# Nanobody design against a Paenibacillus DUF4279 protein

The target is a DUF4279 domain-containing protein from Paenibacillus.

Target sequence: MSLLSGACSLLIRGEGLDKESIDNNLKITHTGYIIKGQSIKHSKITAPKDVWTYEMKFQQDEKPSTVLRNLIMKLIPVKNYLYDDKFEDICIRMYLQSEWAQMYFDLSAAIIKVLAELNIRFEVSILSWGGVQE

Starting nanobody, numbered sequentially along the chain: EVQLVESGGGVVQPGGSLRLSCAASGSIDDFEGEAWYRQAPGKQRELVALILWNGRTRSADSVKGRFTISRVNAKDTVYLQMNSLRPEDTALYYCYMALSDVIEPLPYWGQGTLVTVSS

Predicted structure:
């Protein structure tokens, strides 16, 4: 596989989020939490909202679609909670990092159907270093 | 905001050496990686060398064996050692760093430092 790294994540944004309540209702322990106004890393950019994050990193040779499937299957039993009014934004993010300019992944029709049932935004974030094999 | 400052460019004869430096204004411990790109007049910007968070490096075939990227985290600085320089290495060289962010990667570019290889 040509990917250097990647992850699928559930991201929840809002003001005054209760991270323990979100964990309990989702049956998922967050992997990261950012409070509104907190500085992001070593930048002067501050977080405009609270952000609750559950990140599933790709293991060696693991297909992105497999990790996405595992994440969305955890969410189906609790999908009605994803529509909580306190969540100003909620999405599933697939992050892909590649050494190469050209990269590939696919999603089965079954996965796409489950994403549609969850009825939340899906986004792909790509970091390509732009290498070209000659 | 992290800012990148390149230095070490200049005029050098063919066969000579230069060492480019890219100093970050903040810690680079959390970066996904760092790279040097170059752009010659009338050409597209191209990847020259890459160093990842785990220390793995890659170089473009055109500079392999001649250019070496390195990183000194204690100085928040990335270097490009350029040996056996050729006229075709003449270009504006840019430092690039990708900050790991739980929300999304944040790219940082330097202003560039000019390398001219001529007699």
């Amino acid at each position: 596989m040509s990917l250097l790294s990647g992850a699928c994540s559930l991201l929840i944004r809002g003001e005054g989020l209760d991270k323990e309540s979100i964990d309990n209702n989702l049956k998922i322990t967050h992997t990261g939490y950012i409070i509104k106004g907190q500085s992001i890393k070593h930048s002067k950019i501050t977080a405009p909202k609270d952000v609750w994050t559950y990140e599933m990193k790709f293991q060696q040779d693991e297909k992105p679609s497999t990790v996405l499937r595992n994440l969305i299957m955890k969410l189906i039993p609790v999908k009605n909670y994803l529509y909580d009014d306190k969540f100003e934004d909620i999405c599933i993010r697939m992050y892909l990092q590649s050494e190469w300019a050209q990269m590939y992944f696919d999603l089965s029709a079954a996965i796409i159907k489950v994403l549609a049932e969850l009825n939340i935004r899906f986004e792909v974030s790509i970091l390509s270093w732009g290498g070209v094999q000659e | 905001e992290v800012q990148l400052v390149e230095s070490g460019g200049g005029v050098v004869q063919p066969g000579g050496s230069l060492r480019l430096s890219c100093a970050a204004s903040g810690s680079i411990d959390d970066f996904e990686g760092e790279a040097w790109y170059r752009q010659a007049p009338g050409k597209q910007r191209e990847l020259v060398a890459l160093i990842l968070w785990n220390g793995r490096t890659r170089s473009a075939d055109s500079v392999k064996g001649r250019f070496t990227i390195s990183r000194v985290n204690a100085k928040d600085t990335v270097y490009l050692q350029m040996n056996s320089l050729r006229p075709e290495d003449t270009a504006l060289y840019y430092c690039y760093m990708a900050l790991s962010d739980v929300i999304e990667p944040l790219p940082y570019w330097g202003q560039g430092t000019l390398v001219t290889v001529s007699s």

All structures and binding effects here are predicted rather than measured, and they could be mistaken.

## 1. Ala98Leu

Against the target, Ala98Leu is predicted to make a worse binder. In the baseline, here the starting design, Ala98 of CDR3 rests against target Leu127 and Trp129. With leucine there, no reliable complex emerges. The space probably accommodates a methyl group but little more, so Ala98 stays.

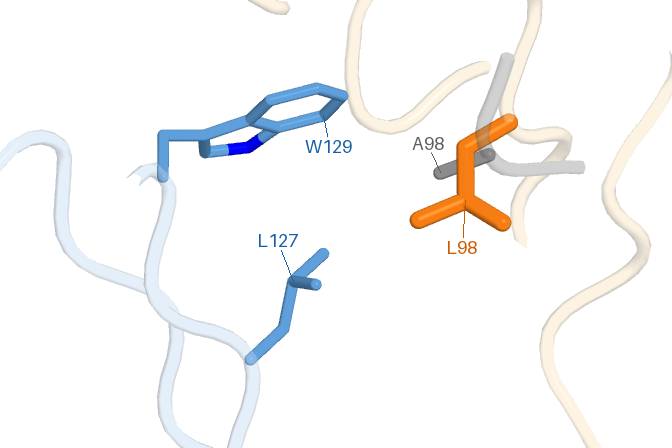
Ala98Leu beside target Leu127 and Trp129, with the old side chain in gray, the new one in orange and target residues in blue. Here and below, any dashes link polar atoms that lie close in one sampled model; the discussion ignores those that don't recur across predictions.

## 2. Leu99Tyr, Ser100Tyr, Val102Pro and Leu106Phe

Bearing these CDR3 substitutions, the binder is predicted to bind more strongly, and it becomes the baseline. Position 99 shifts from target Lys41 to His42, and Tyr100 meets target Tyr95, which serine did not reach. Pro102 gives up target Ile34, keeps Thr53 and hydrogen-bonds through its backbone to Arg93, while binder Ile103 loses its bond to that arginine. Phe106 covers target Ile40, Ser43 and Ile45, where leucine only grazed Ile45.

In CDR1, Asp30 gains a salt bridge to target Lys41. Larger rings plausibly fill the surface better, though no single substitution can take the credit.

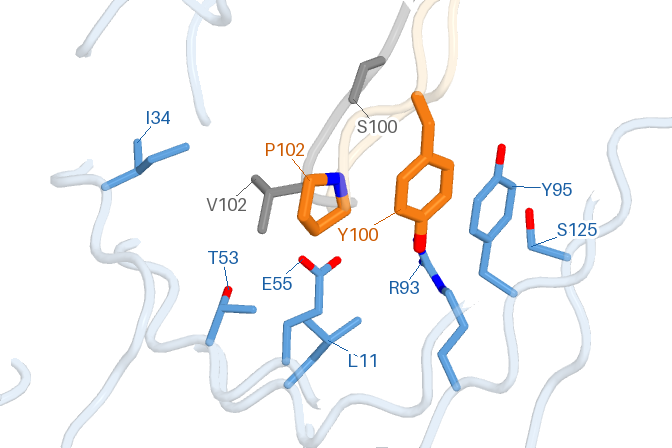
Val102Pro and Ser100Tyr near target Thr53, Arg93 and Tyr95.

## 3. Asp30Glu, Tyr96Leu and Ile103Ala

Predicted binding is greatly diminished in this mutant, which has no dependable pose and is dropped. In the baseline, Asp30 pairs with target Lys41 and hydrogen-bonds to His42. In CDR3, Tyr96 lies against target Trp129, and Ile103 against Ile34, Ile40 and Val51. Shrinking these two probably sacrifices hydrophobic packing, and the longer acid may fit less well.

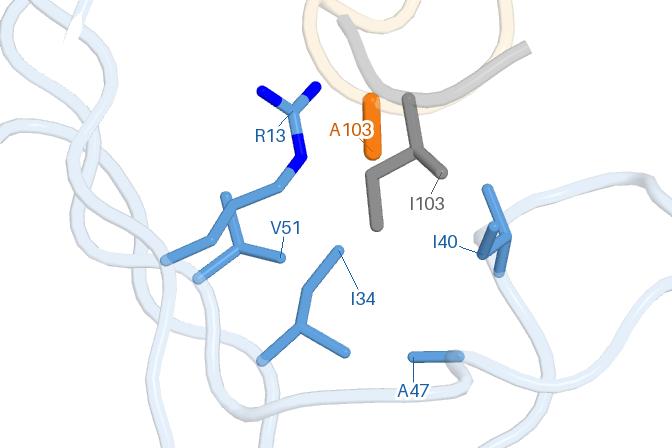
Ile103Ala near target Ile34, Ile40 and Val51.

## 4. Leu50Thr, Leu52Val and Tyr99Asp

This variant is predicted to bind less avidly than the baseline, which stands. In CDR2, Thr50 keeps target Trp129 but loses Glu99, while Val52 keeps Leu4 and adds Trp129. Binder Asp99 trades packing on target His42 for a salt bridge with Lys41. Hydrogen bonds disappear from binder Asp30 to target His42 and from framework Tyr37 to the target's Trp129 backbone. The new charge pair apparently cannot offset the losses.

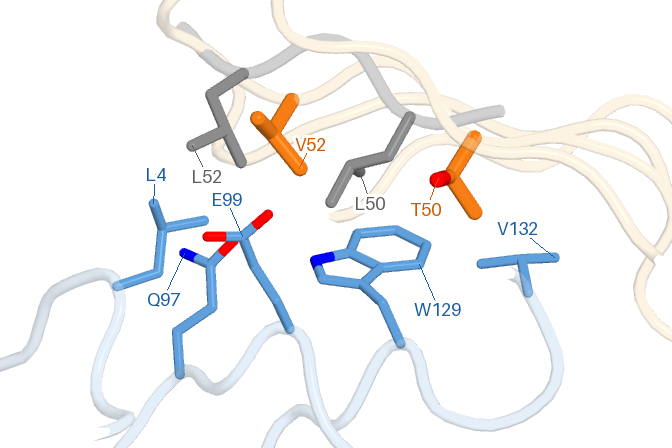
Leu52Val and Leu50Thr near target Leu4, Glu99 and Trp129.

## 5. Glu34Leu, Ala98Ser and Tyr108Phe

These substitutions make for a worse binder in the prediction and are not kept. Glu34 of CDR1 only brushed target Trp129, and leucine finds no lasting contact. Ser98 loosens the packing on target Leu127 and Trp129, suggesting that this site prefers a nonpolar group. At the end of CDR3, Phe108 touches target His42 but lacks the hydroxyl that bonded to its backbone.

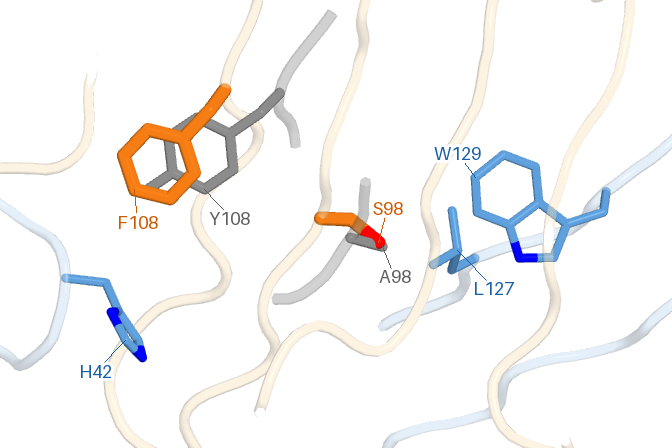
Tyr108Phe and Ala98Ser with target His42, Leu127 and Trp129.

## 6. Asp101Leu

Bearing Asp101Leu, the binder is expected to bind far less strongly, so the aspartate stays. This CDR3 residue only skims target Ile40 and Arg93, yet replacing it leaves no credible complex. The contacts do not explain the loss; the aspartate may support the loop's shape.

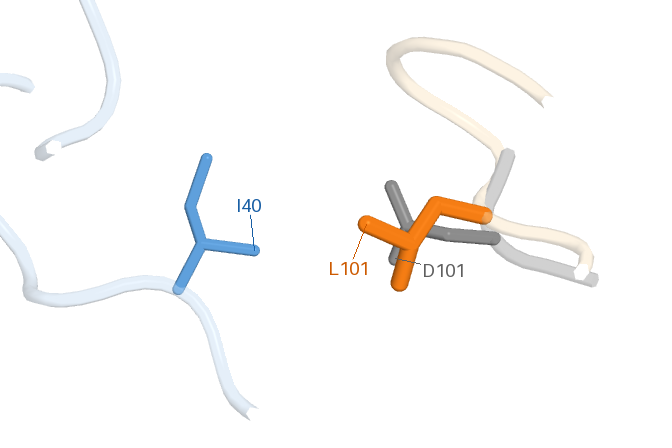
Asp101Leu near target Ile40.

## 7. Asp30Leu, Leu50Tyr, Tyr100Phe and Tyr108Val

Computed binding falls sharply, and the baseline is unchanged. No pose is reliable, so only the old contacts offer clues. Leu30 cannot form a salt bridge with target Lys41, and Val108 cannot reproduce tyrosine's bond to the His42 backbone. Tyr50 adds bulk beside target Trp129, while Phe100 removes a hydroxyl near Tyr95. Any of these could contribute.

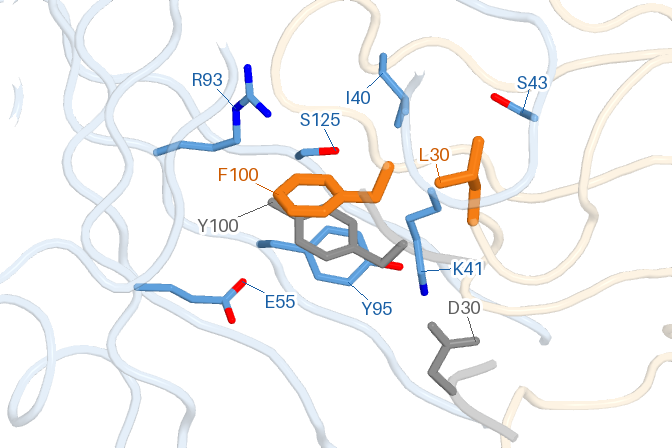
Tyr100Phe and Asp30Leu near target Lys41, Arg93 and Tyr95.

## 8. Glu34Ser, Glu104Tyr and Pro105Leu

This variant is expected to bind much more avidly and becomes the new baseline. Two CDR3 residues with only glancing contacts give way to ones that pack: Tyr104 on target Ile40, and Leu105 on target Leu127. Binder Ile103 also regains its backbone hydrogen bond to target Arg93. Ser34, like the glutamate before it, hardly meets target Trp129.

Covering more hydrophobic surface is a plausible explanation, although removing two acids or freeing the backbone from proline may also matter.

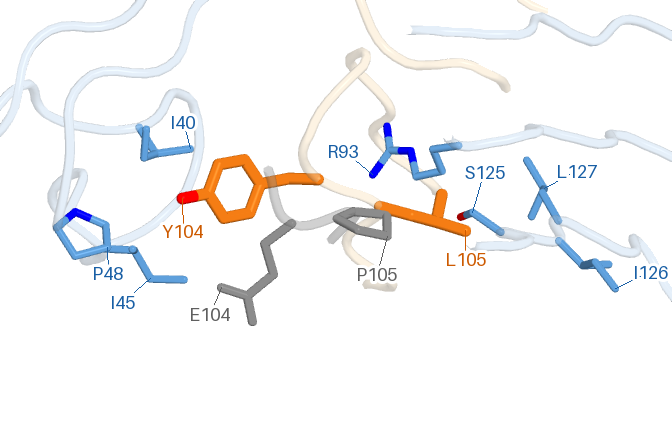
Glu104Tyr and Pro105Leu near target Ile40, Ile45, Ser125 and Leu127.

## 9. Tyr96Asp

Against the target, Tyr96Asp is predicted to make a far worse binder and is discarded. Aspartate still touches target Trp129, but a small charged group is probably a poor replacement for a ring against the indole. The effect spreads, with binder Val2, Asp30 and Phe31 all losing interactions with target His42.

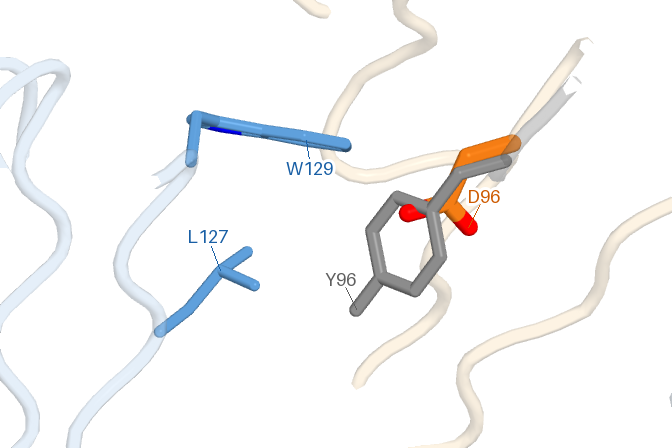
Tyr96Asp beside target Leu127 and Trp129.

## 10. Gly33Leu, Leu52Pro and Tyr99Asn

With these substitutions, the binder is expected to bind much less strongly, and none is retained. The complex cannot be placed with confidence. Gly33 of CDR1 lies at the edge of target Trp129 and may have no room for a side chain. Pro52 could distort CDR2 where leucine met target Leu4, and Asn99 lacks the ring that lay against Lys41 and His42.

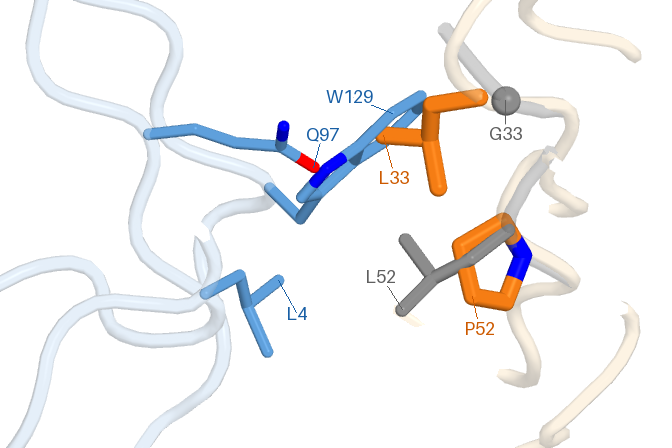
Leu52Pro and Gly33Leu, laid onto the earlier design's pose, near target Leu4, Gln97 and Trp129.

## 11. Asp30Met, Leu50Trp and Pro102Arg

Predicted binding is severely diminished, so the baseline holds. Met30 touches target Lys41 and His42 without aspartate's polar bonds. Trp50 extends from target Trp129 to Gly131, while binder Tyr37 loses its hydrogen bond to the Trp129 backbone. Arg102 forms a salt bridge with target Glu55, but it sits near the like-charged Lys57 and gives up proline's backbone bond to Arg93. The added contacts seem to come at the cost of better ones.

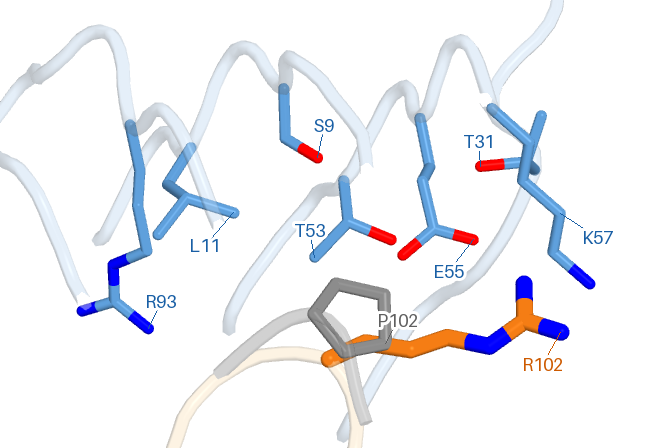
Pro102Arg near target Thr53, Glu55, Lys57 and Arg93.

## 12. Gly33Met, Tyr100Phe, Tyr104Glu and Phe106Leu

This variant is predicted to bind far less avidly than the baseline and is set aside. It yields no trustworthy pose. Reverting positions 104 and 106 removes the rings that covered target Ile40, Ser43 and Ile45. Met33 may crowd target Trp129, and the effect of Phe100 beside Tyr95 again cannot be separated from the rest.

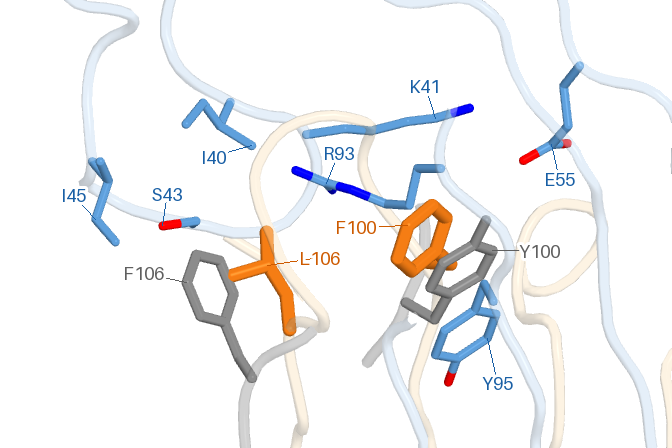
Tyr100Phe and Phe106Leu near target Ile40, Ile45 and Tyr95.

## 13. Ile103Leu, Tyr104Glu, Leu105Pro and Phe106Leu

Together these make for a much worse predicted binder and are not carried forward. Leu103 keeps target Ile34 and Val51 but loses the backbone bond to Arg93. The other substitutions restore starting residues: Glu104 only grazes target Ile40 and Ile45, Pro105 leaves Leu127, and Leu106 retains only Ser43. This supports the idea that hydrophobic coverage by this stretch of CDR3 matters.

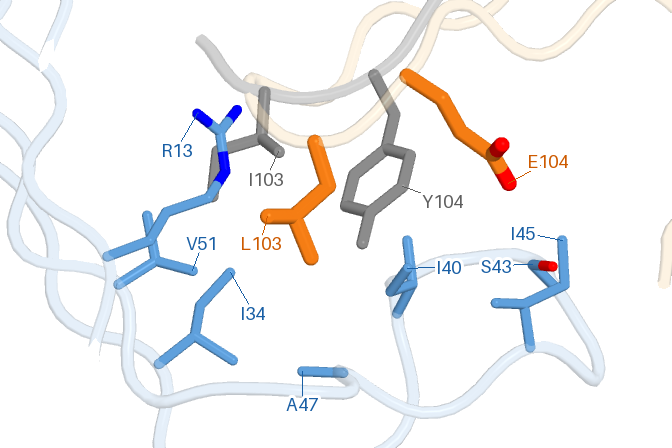
Ile103Leu and Tyr104Glu near target Ile34, Ile40, Ile45 and Val51.

## 14. Asp30Ser, Glu32Val, Ala35Ile and Phe106Ser

Bearing these substitutions, the binder is computed to bind far less strongly, with no convincing pose, and the baseline remains. In CDR1, Val32 cannot make glutamate's hydrogen bonds to target Tyr95 and Gln97, Ser30 lacks the charge for Lys41, and Ile35 may be too large against Trp129. Ser106 also strips away the ring covering target Ile40 and Ile45.

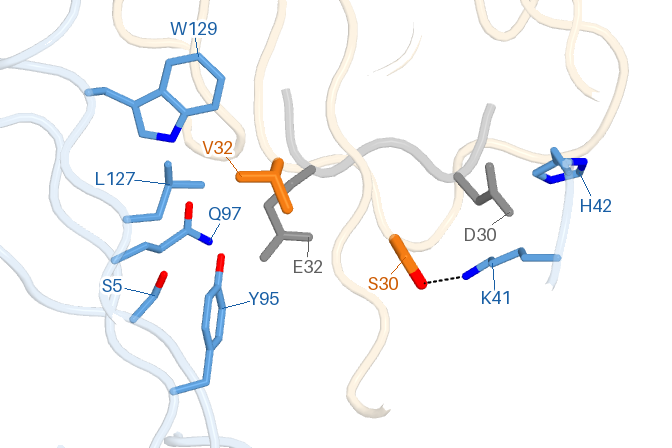
Glu32Val and Asp30Ser near target Lys41, His42, Tyr95 and Gln97.

## 15. Ser27Asn, Phe31Tyr and Tyr108Phe

Modelled binding is greatly diminished, and this mutant is dropped. In CDR1, Asn27 gains a backbone hydrogen bond to target His42, which serine only brushed. However, Tyr31 and Phe108 both lose hold of that histidine, and binder Asp30 no longer hydrogen-bonds to it. Binder Ala35 and Tyr37 also lose interactions with target Trp129. The arrangement around the histidine appears sensitive even to modest changes.

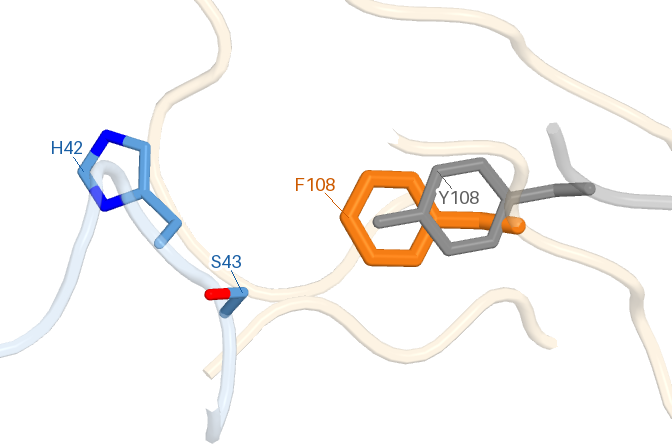
Tyr108Phe beside target His42 and Ser43.

## 16. Glu32Asp, Ser34Ala, Tyr100Arg and Tyr104Glu

This variant is expected to bind much less avidly, leaving the baseline in place. The shorter Asp32 keeps the hydrogen bonds to target Tyr95 and Gln97 but no longer packs on Tyr95 or Leu127. Glu104 loses target Ile40, and Ala34 remains marginal to the interface. Arg100 stays against target Tyr95 and adds a salt bridge to Glu55. The lost packing is a plausible cause, but this step cannot apportion the effect.

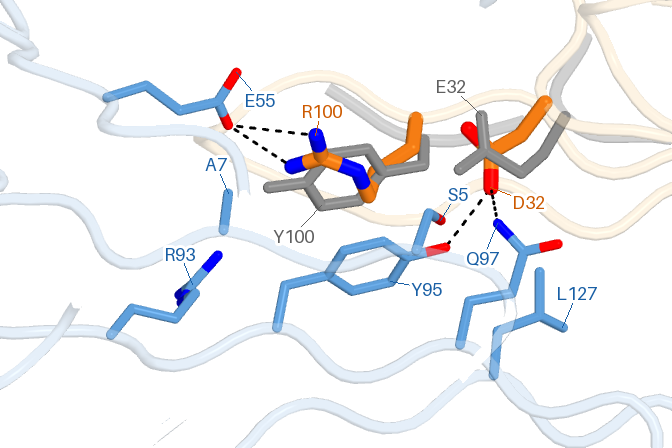
Glu32Asp and Tyr100Arg near target Glu55, Tyr95, Gln97 and Leu127.

## 17. Tyr100Arg

Against the target, Tyr100Arg alone is predicted to make a better binder, and it becomes the baseline. Arginine preserves tyrosine's packing on target Tyr95 while reaching Glu55 for a salt bridge. Unlike Arg102 in step 11, it seems to pair with this acid without sacrificing an existing interaction. The loss in step 16 therefore probably comes from the accompanying substitutions.

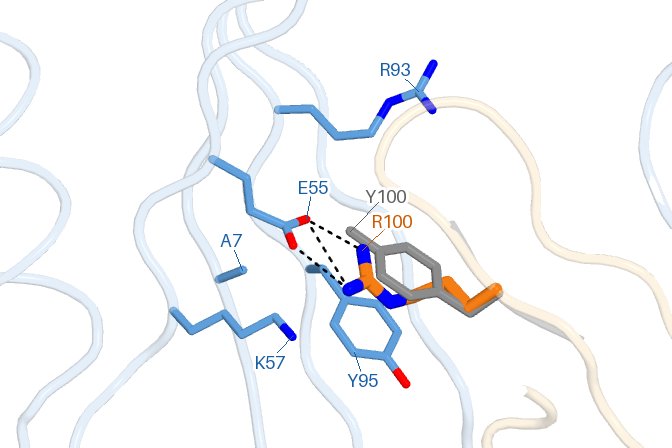
Tyr100Arg near target Glu55, Arg93 and Tyr95.

## What the predictions favor

The best design comes from step 17 and carries Glu34Ser, Leu99Tyr, Ser100Arg, Val102Pro, Glu104Tyr, Pro105Leu and Leu106Phe. It is predicted to bind far better than the starting nanobody, with a confidently modelled interface.

Final sequence: EVQLVESGGGVVQPGGSLRLSCAASGSIDDFEGSAWYRQAPGKQRELVALILWNGRTRSADSVKGRFTISRVNAKDTVYLQMNSLRPEDTALYYCYMAYRDPIYLFPYWGQGTLVTVSS

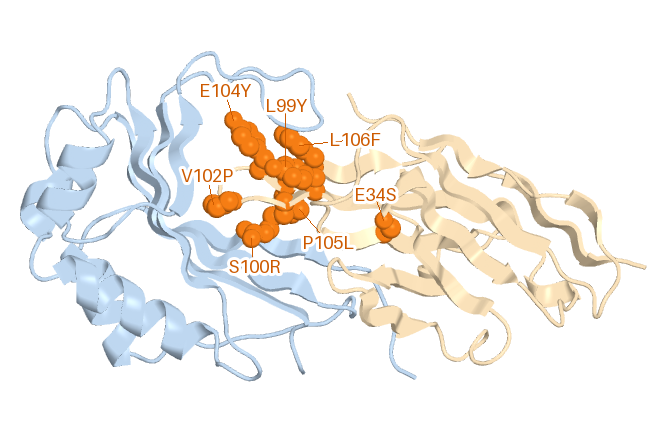
The final complex, with the target in pale blue, the binder in pale orange and side chains that differ from the start as orange spheres.

Around target Trp129 and Leu127, the predictions favor close nonpolar packing: small binder Ala35 and Ala98, aromatic Tyr96, and Leu47, Leu50 and Leu105. Binder Tyr37 adds a hydrogen bond to the Trp129 backbone.

Target Ile34, Ile40, Ile45 and Val51 suit large hydrophobic side chains, supplied by binder Ile103, Tyr104 and Phe106. Target Lys41 and His42 suit an acid at binder position 30 and rings at 31, 99 and 108, with the last keeping its hydroxyl.

On the target's strands, the favored partners are binder Glu32 for Tyr95 and Gln97, Arg100 for Glu55 and Tyr95, and the backbones of Pro102 and Ile103 for Arg93.

The clearest things to avoid, each tested alone, are leucine at binder position 98, aspartate at 96 and leucine in place of Asp101. Grouped substitutions also argue, less directly, against bulk at 33 and 50, against losing Asp30 or the rings at 104 and 106, and against adding a salt bridge at the expense of existing packing or hydrogen bonds.